Side-chain changes in a nanobody against a DUF218 domain-containing protein

The starting design was a nanobody (VHH) whose three binding loops, CDR1 to CDR3, lay across a largely helical surface of a DUF218 domain-containing protein from Actinomycetes. All structures and shifts in binding described here were computed predictions, not measurements.

Target sequence: MTAARAVLYPKVDSPGQVNAVVVVAGAADDRYVYARHLAETGVADRVLVSQPSPSGDKSYSASINAYCANSPVVARDGRRIQIECFEPDVSTTEGEATDATRIARERGYDSLLVVTYWGHVSRVRIYFEQCFDGPVYVTDTPRPLSKSRKDALLHETGGYFKAFLKPAC

Starting nanobody: QVQLVESGGGLVQAGGSLRLSCAASGSTSNIYAMGWYRQAPGKQRDFLAVIDYYGAANYADSVKGRFTISRDNAKNTAYLQMNSLKVEDTAVYYCAAQDVFSSDFDYWGQGTQVTVSS

Modelled complex:
């Protein structure tokens, strides 16, 4: 029941279908490839991608920019996968949650699947659930980020606790 | 900058089997899917099979049940197992790879000849 337990042992979801997959910004893992896989296999026809201002890893920003520039992508079954990128007003998890859920409401989406890395799942869920009235599902990626459990605890435990005390919405 | 190299082609008797390999090298981190196409003389290039990074596969109706695509992500290699081969399967077989941001295949190998004799 501790914040550390929530970081290390998050609840990971596998919904069959949602209105949109949301990819939050982060590290160089397979989240963008996995989001494409989810869309291709019918989990959603929409992908919302957080595209924060370029200020970090330039190679990672280039991949996001390329992904955002190629909408729509035509799936093998002929469905059009709409990729909508947004620049969060505040480059934090809270800002991503507020802006992604605002877009979701504007588009009439009833359900979301958020993709992030394993250590971030629980904090992301809290912020998105604070800001969105419909079901929010959260998953990590099948190819785990090479990040120590100690480092994840240091970065995520305080933020997880803070999310309860200072809601984004 | 992805390079694709096919191997495993050759001559095989009708009813036989052959396994093609396609090794990808270079900047492979954004490769979403790998696939196989073929082209017989005087014909258009035909889609055969595709597999994504996570193992989801799709096949052309003409090869369902006879061909199986698989992938070894540690080796960046895709395979096409071809069973119950027919003379009509004679063609140049091409490996292809698709970036996560594309609707089409972006990278192509040079091709490997498969000849099925009666």
């Amino acid at each position: 029941m501790t914040a550390a337990r929530a970081v290390l042992y998050p609840k990971v979801d596998s919904p069959g279908q949602v209105n949109a997959v949301v990819v939050v910004a982060g590290a160089a893992d397979d989240r963008y490839v996995y989001a494409r896989h989810l869309a291709e296999t019918g989990v959603a026809d929409r992908v919302l991608v957080s595209q924060p201002s370029p200020s970090g890893d330039k190679s990672y920003s280039a991949s996001i920019n390329a992904y955002c520039a190629n909408s729509p992508v035509v799936a093998r079954d002929g469905r059009r996968i709409q990729i909508e990128c947004f620049e969060p007003d505040v480059s934090t998890t809270e800002g991503e949650a507020t802006d992604a859920t605002r877009i979701a409401r504007e588009r009439g989406y009833d359900s979301l699947l958020v993709v992030t890395y394993w250590g971030h799942v629980s904090r992301v869920r809290i912020y998105f659930e604070q800001c969105f009235d419909g079901p929010v599902y959260v998953t990590d990626t099948p190819r785990p980020l090479s990040k120590s459990r100690k480092d994840a605890l240091l970065h995520e435990t305080g933020g997880y606790f803070k999310a309860f005390l200072k809601p984004a919405c | 900058q992805v390079q694709l190299v096919e191997s495993g082609g050759g001559l095989v008797q009708a009813g036989g089997s052959l396994r093609l390999s396609c090794a990808a090298s270079g900047s492979t981190s954004n490769i979403y899917a790998m696939g196989w196409y073929r082209q017989a003389p005087g014909k258009q290039r035909d889609f055969l099979a595709v597999i994504d990074y996570y193992g989801a596969a799709n096949y052309a109706d003409s090869v369902k049940g006879r061909f199986t695509i698989s992938r070894d992500n540690a080796k960046n290699t895709a395979y096409l197992q071809m069973n119950s081969l027919k003379v009509e399967d004679t063609a140049v077989y091409y490996c292809a790879a698709q970036d996560v941001f594309s609707s089409d295949f972006d990278y192509w190998g040079q091709g490997t000849q498969v000849t099925v004799s009666s």

Numbering runs sequentially along each chain, not by an antibody scheme, and residues belong to the nanobody unless marked as the target's.

Tyr32, Asp52, Tyr53, Tyr54 and Val100 gathered around the target helix bearing Val33, Arg36 and His37. The backbones of Val100 and Ser102 hydrogen-bonded to target Arg36. Phe101 rested against target Ala66, Tyr67 and Asn70, while Val50 and Gln98 met Arg76 in a target loop. Each variant was compared with the reference, the best design up to that point.

1. The change p.Asn30Arg in CDR1 was predicted to boost binding, and this variant became the reference. Asparagine had only grazed target Ser63, whereas arginine hydrogen-bonded to it and lay against target Tyr60, probably owing to its longer reach. Val100 and Phe101 also gained contact with target Tyr32, although Tyr54 and Ser103 lost hydrogen bonds to the target backbone.

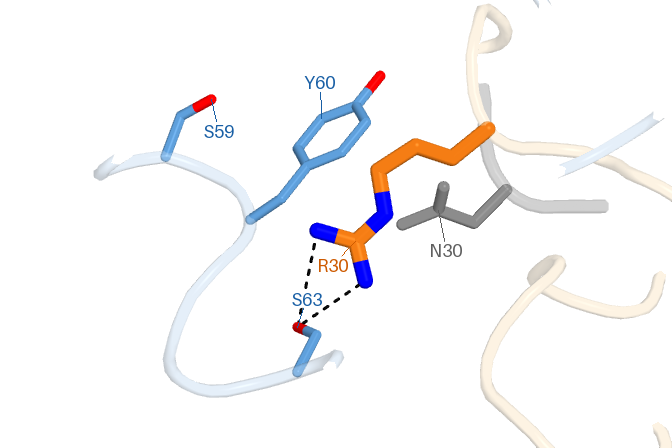
The site of p.Asn30Arg, with the old side chain in gray, the new one in orange, and target Ser59, Tyr60 and Ser63 in blue. Here and below, any dashes link polar atoms that lie close in one sampled model; the text counts only contacts that most of the models share.

2. With p.Asp104Gly in CDR3, predicted binding was essentially unchanged, and the reference was kept. Neither residue made steady contact with the target, so removing the carboxylate apparently cost little.

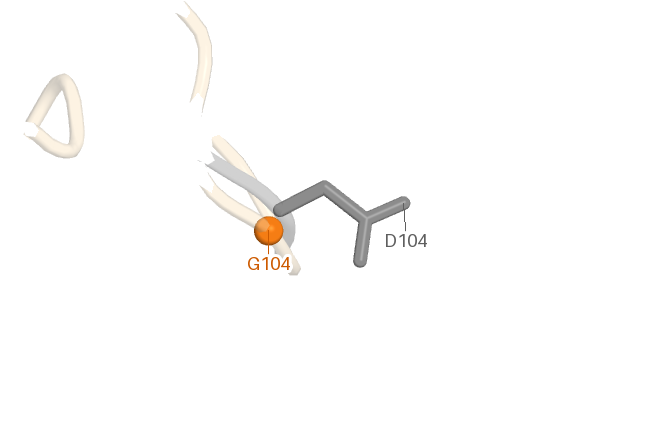
The site of p.Asp104Gly, with no target residue near enough to be drawn.

3. The CDR2 variant p.Asn58Ser was about as likely to bind as the reference, by the model, and was not adopted. Asparagine had leaned on target Arg76, and the shorter serine lost that contact, which therefore seemed dispensable.

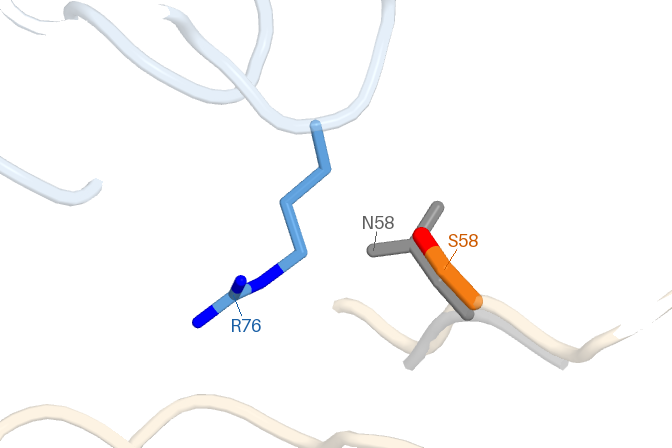
The change p.Asn58Ser beside target Arg76.

4. In CDR2, p.Tyr53Asn was predicted to diminish binding greatly and was discarded. Tyrosine had lain against target Val33 and Arg143 and hydrogen-bonded to the latter. Asparagine kept only the valine contact, and Arg30 lost its hold on target Tyr60 and Ser63. The small amide probably could not span the gap between helix and loop as the ring had done.

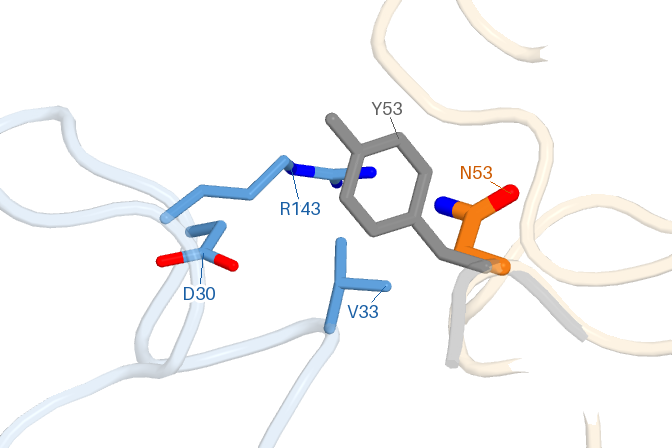
The change p.Tyr53Asn among target Asp30, Val33 and Arg143.

5. Introducing p.Asn58Asp made the nanobody far less likely to bind, by the model, so Asn58 stayed. A carboxylate might have been expected to pair with target Arg76, but it scarcely reached that residue. Elsewhere, Arg30 lost its contacts and Val100 left target Tyr32. Because serine had been tolerated here, the added negative charge was a likelier cause than the weakened local contact.

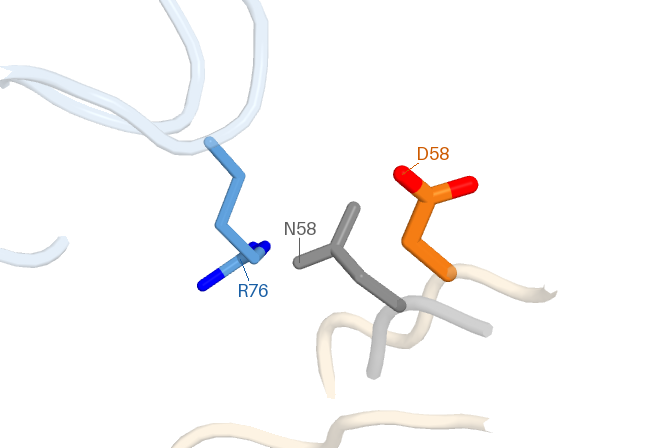
The change p.Asn58Asp beside target Arg76.

6. The change p.Tyr54Lys in CDR2 sharply diminished predicted binding and was rejected. Tyrosine had hydrogen-bonded to target Asp30 while nestling among target Val33, Tyr34, His37 and Pro142. The lysine variant could not be placed reliably, so its contacts were unknown. A flexible, charged chain was presumably a poor substitute for the ring, even with an acidic partner nearby.

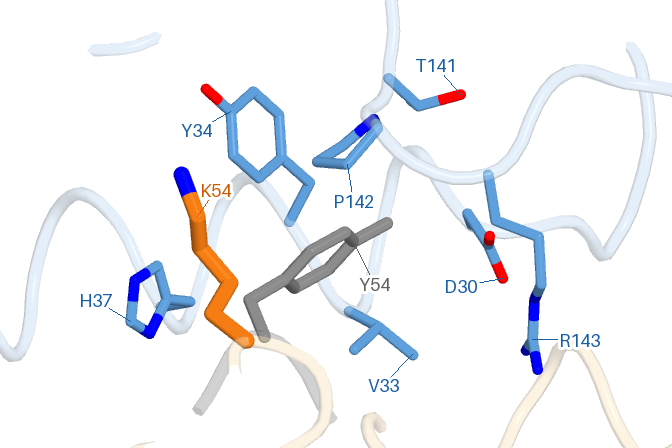
The site of p.Tyr54Lys, with target residues including Asp30, Val33, Tyr34, His37 and Pro142.

7. The CDR3 variant p.Ser103Pro was more likely to bind, by the model, and became the reference, now carrying Arg30 and Pro103. Serine had brushed target Arg36 and Val73, and proline touched target Arg36 and Asn70 just as lightly, so contacts did not explain the gain. Proline restricts the backbone and may have steadied the loop bearing Val100, Phe101 and Ser102.

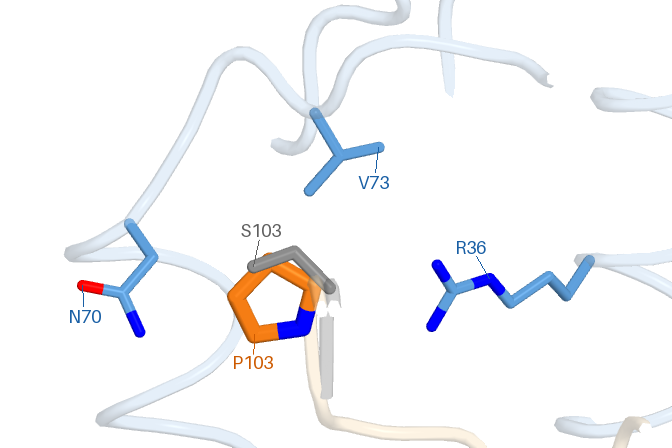
The change p.Ser103Pro near target Arg36, Asn70 and Val73.

8. Enlarging the ring through p.Tyr54Trp was predicted to diminish binding severely, and the reference stood. No dependable arrangement of the complex emerged. Tryptophan is bulkier than tyrosine and lacks its hydroxyl, so aromatic character alone seemed insufficient for the site between target Asp30, His37 and Pro142.

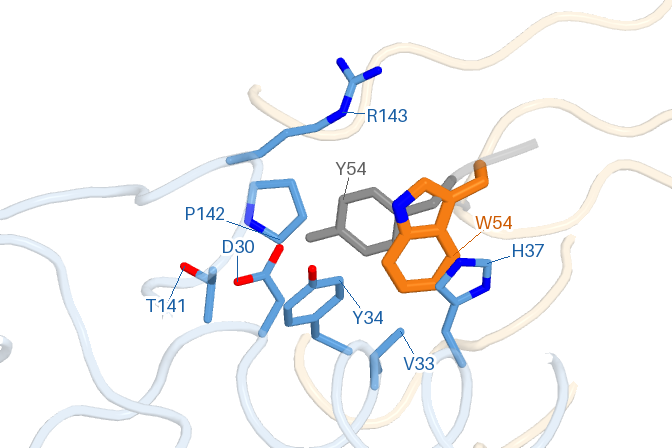
The site of p.Tyr54Trp, with target residues including Asp30, Tyr34, His37 and Pro142.

9. With p.Tyr54Ser, the nanobody was much less likely to bind, by the model, and tyrosine was again retained. Serine touched only target His37, and the nanobody shifted. Asp52 lost its hydrogen bond to target His37 and formed a salt bridge with target Arg76, but also came close to the like charge of target Glu40. Together, the lysine, tryptophan and serine variants suggested that this site needed both tyrosine's shape and its well-placed hydroxyl.

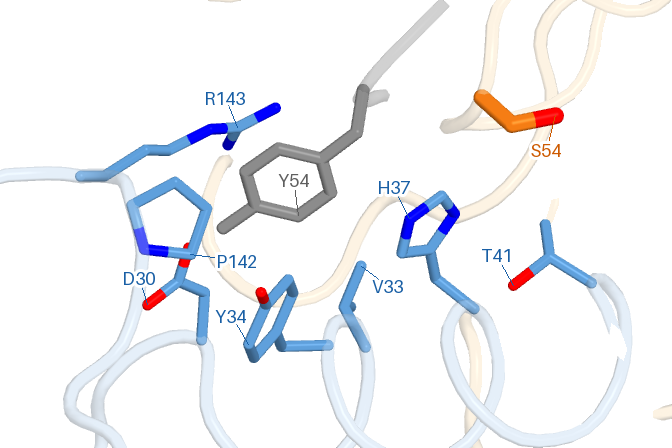
The site of p.Tyr54Ser, with target residues including Asp30, Val33, His37 and Thr41.

10. A large fall in predicted binding followed p.Phe101Leu in CDR3, which was not kept. In the reference, phenylalanine sat among target Tyr32, Tyr60, Ser63, Ile64 and Tyr67. The leucine variant had no reliable placement. Although also hydrophobic, leucine probably lacked the broad, flat surface suited to this tyrosine-rich pocket.

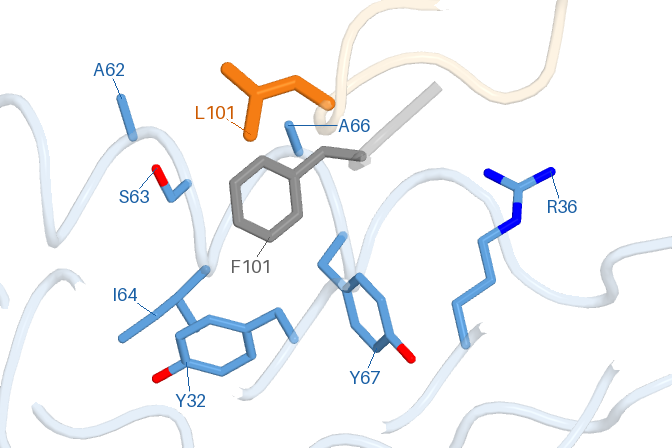
The site of p.Phe101Leu, with target residues including Tyr32, Ser63, Ile64 and Tyr67.

11. Combining p.Tyr32Leu in CDR1 with p.Phe105Tyr in CDR3 was predicted to diminish binding, and neither change was retained. The nanobody's Tyr32 had covered target Arg36, His37 and Glu40, whereas leucine met target Val33 and Arg36. Either ring at position 105 only skimmed target Arg76. Arg30 and Val50 lost their contacts, although others formed, including a hydrogen bond from the Ser29 backbone to target Arg143. The local difference was greater at position 32, but the effects of the two changes could not be separated.

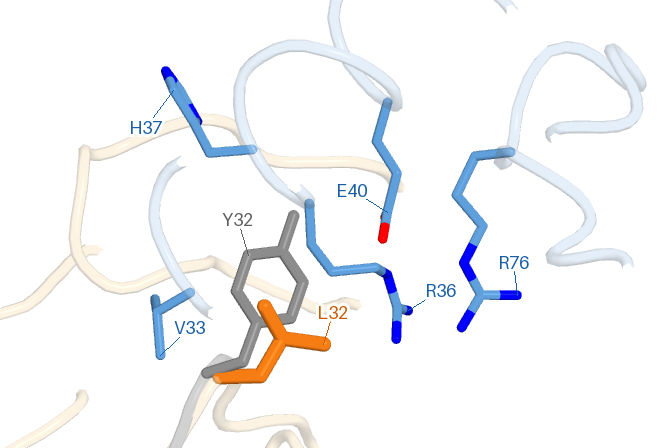
The change p.Tyr32Leu, with target Val33, Arg36, His37, Glu40 and Arg76.

12. Together, p.Val50Ser and p.Asn58His in CDR2 boosted predicted binding, and both joined Arg30 and Pro103 in the reference. Valine had simply rested against target Arg76, whereas serine hydrogen-bonded to it. Histidine preserved the contact that asparagine had made with the same arginine. A hydroxyl and a flat polar ring plausibly suited its guanidinium group, though neither change was tested alone.

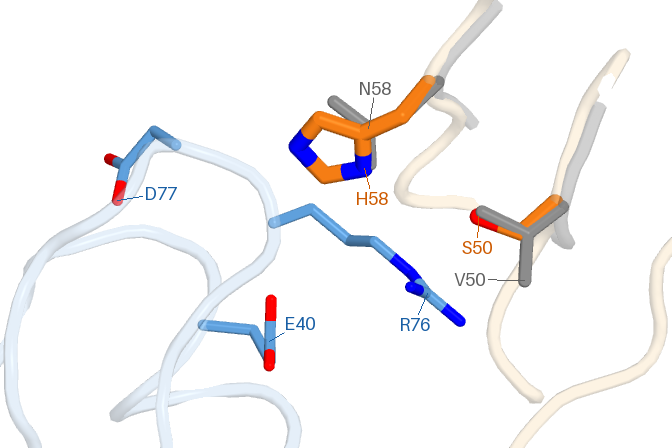
The changes p.Val50Ser and p.Asn58His, with target Glu40, Arg76 and Asp77.

13. Repeated on this reference, p.Asp104Gly left predicted binding about level and was not carried forward. Aspartate now made glancing contact with target Arg76, and glycine made no steady contact. So marginal an approach between opposite charges appeared to contribute little.

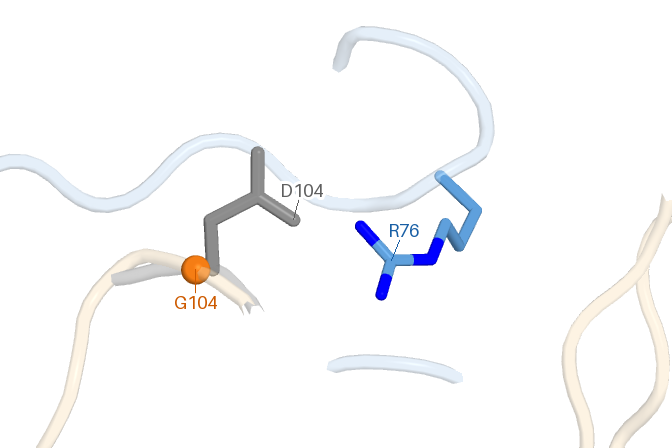
The change p.Asp104Gly near target Arg76.

14. The variant p.Arg30Ser was less likely to bind, by the model, so arginine remained. Serine lost both the contact with target Tyr60 and the hydrogen bond to target Ser63, and Phe101 also parted from that tyrosine. Like the original asparagine, serine seemed too short to engage this helix.

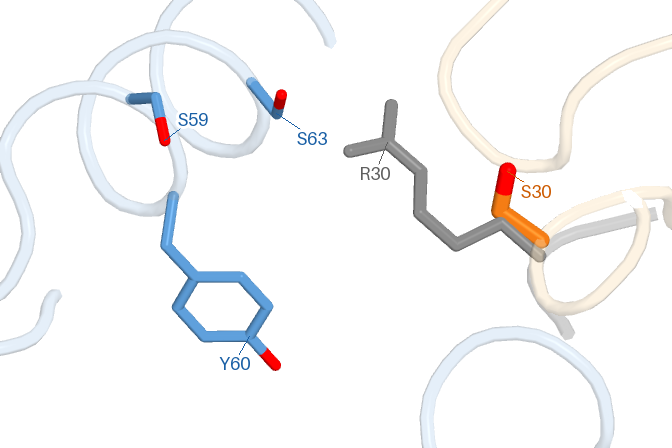
The change p.Arg30Ser, with target Ser59, Tyr60 and Ser63.

15. Pairing p.Tyr32Leu with p.Gln98Glu in CDR3 diminished predicted binding, and the pair was dropped. Glutamine had lightly touched target Arg36 and Arg76, and glutamate formed a salt bridge with the former. Leucine again gave up target His37 and Glu40, and Arg30 again lost its contacts. The pattern shared with variant 11 pointed to loss of the nanobody's Tyr32 as the cause, although that change was never isolated.

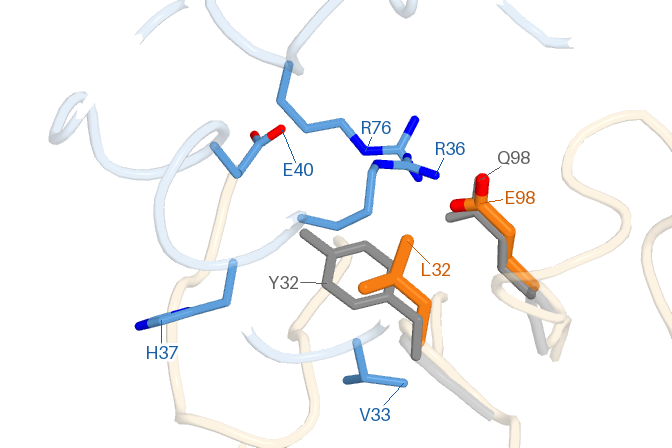
The changes p.Tyr32Leu and p.Gln98Glu, with target Val33, Arg36, His37, Glu40 and Arg76.

16. A variant carrying p.Thr28Ile in CDR1 and p.Asp104Gly was about equally likely to bind, by the model, and the reference was kept. Neither threonine nor isoleucine engaged the target steadily, so the added hydrophobic surface apparently found no partner. Glycine again removed only a faint contact with target Arg76.

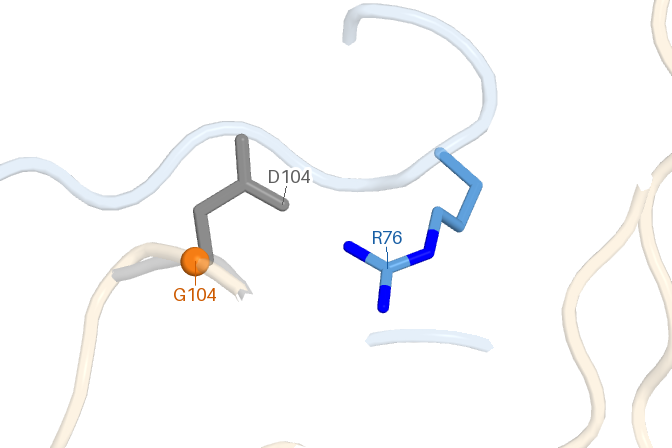
The changes p.Thr28Ile and p.Asp104Gly, with target Arg76.

The best design was variant 12, which carried p.Asn30Arg, p.Val50Ser, p.Asn58His and p.Ser103Pro. By the model, it was far more likely to bind than the starting nanobody, and its interface was predicted with confidence.

Final nanobody: QVQLVESGGGLVQAGGSLRLSCAASGSTSRIYAMGWYRQAPGKQRDFLASIDYYGAAHYADSVKGRFTISRDNAKNTAYLQMNSLKVEDTAVYYCAAQDVFSPDFDYWGQGTQVTVSS

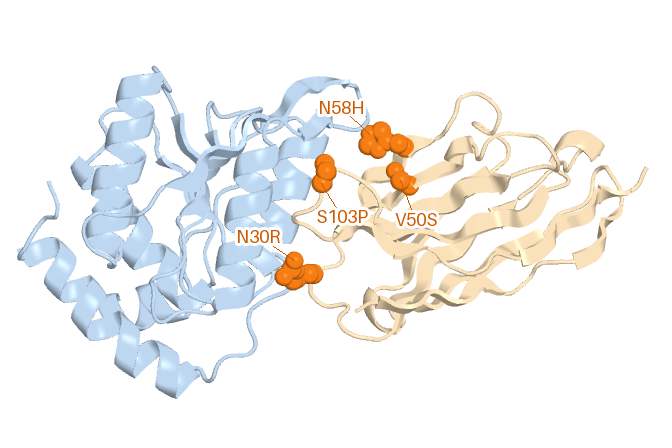
The whole final complex, with the target in pale blue, the nanobody in pale orange and the side chains that differ from the start as orange spheres.

Against this target, the predictions favored an interface built on aromatic side chains. Tyr54 fitted between target Asp30, His37 and Pro142, Tyr53 bridged target Val33 and Arg143, and Phe101 occupied the pocket lined by target Tyr32, Tyr60 and Tyr67. Less directly, the results supported a tyrosine at nanobody position 32, lying over target Arg36, His37 and Glu40. Hydrogen bonds from Asp52 to target His37 and from the CDR3 backbone to target Arg36 completed this core, though they were not tested directly.

Around the core, the predictions favored a long arginine at position 30 to reach target Tyr60 and Ser63, the polar pair Ser50 and His58 beside target Arg76, and proline at position 103. The changes tried at positions 28 and 104 made little difference. The predictions argued against shrinking the rings at positions 53 and 101, replacing Tyr54 even with a larger ring, and placing aspartate at position 58. A nearby opposite charge on the target was not, by itself, a good reason to introduce a charged side chain.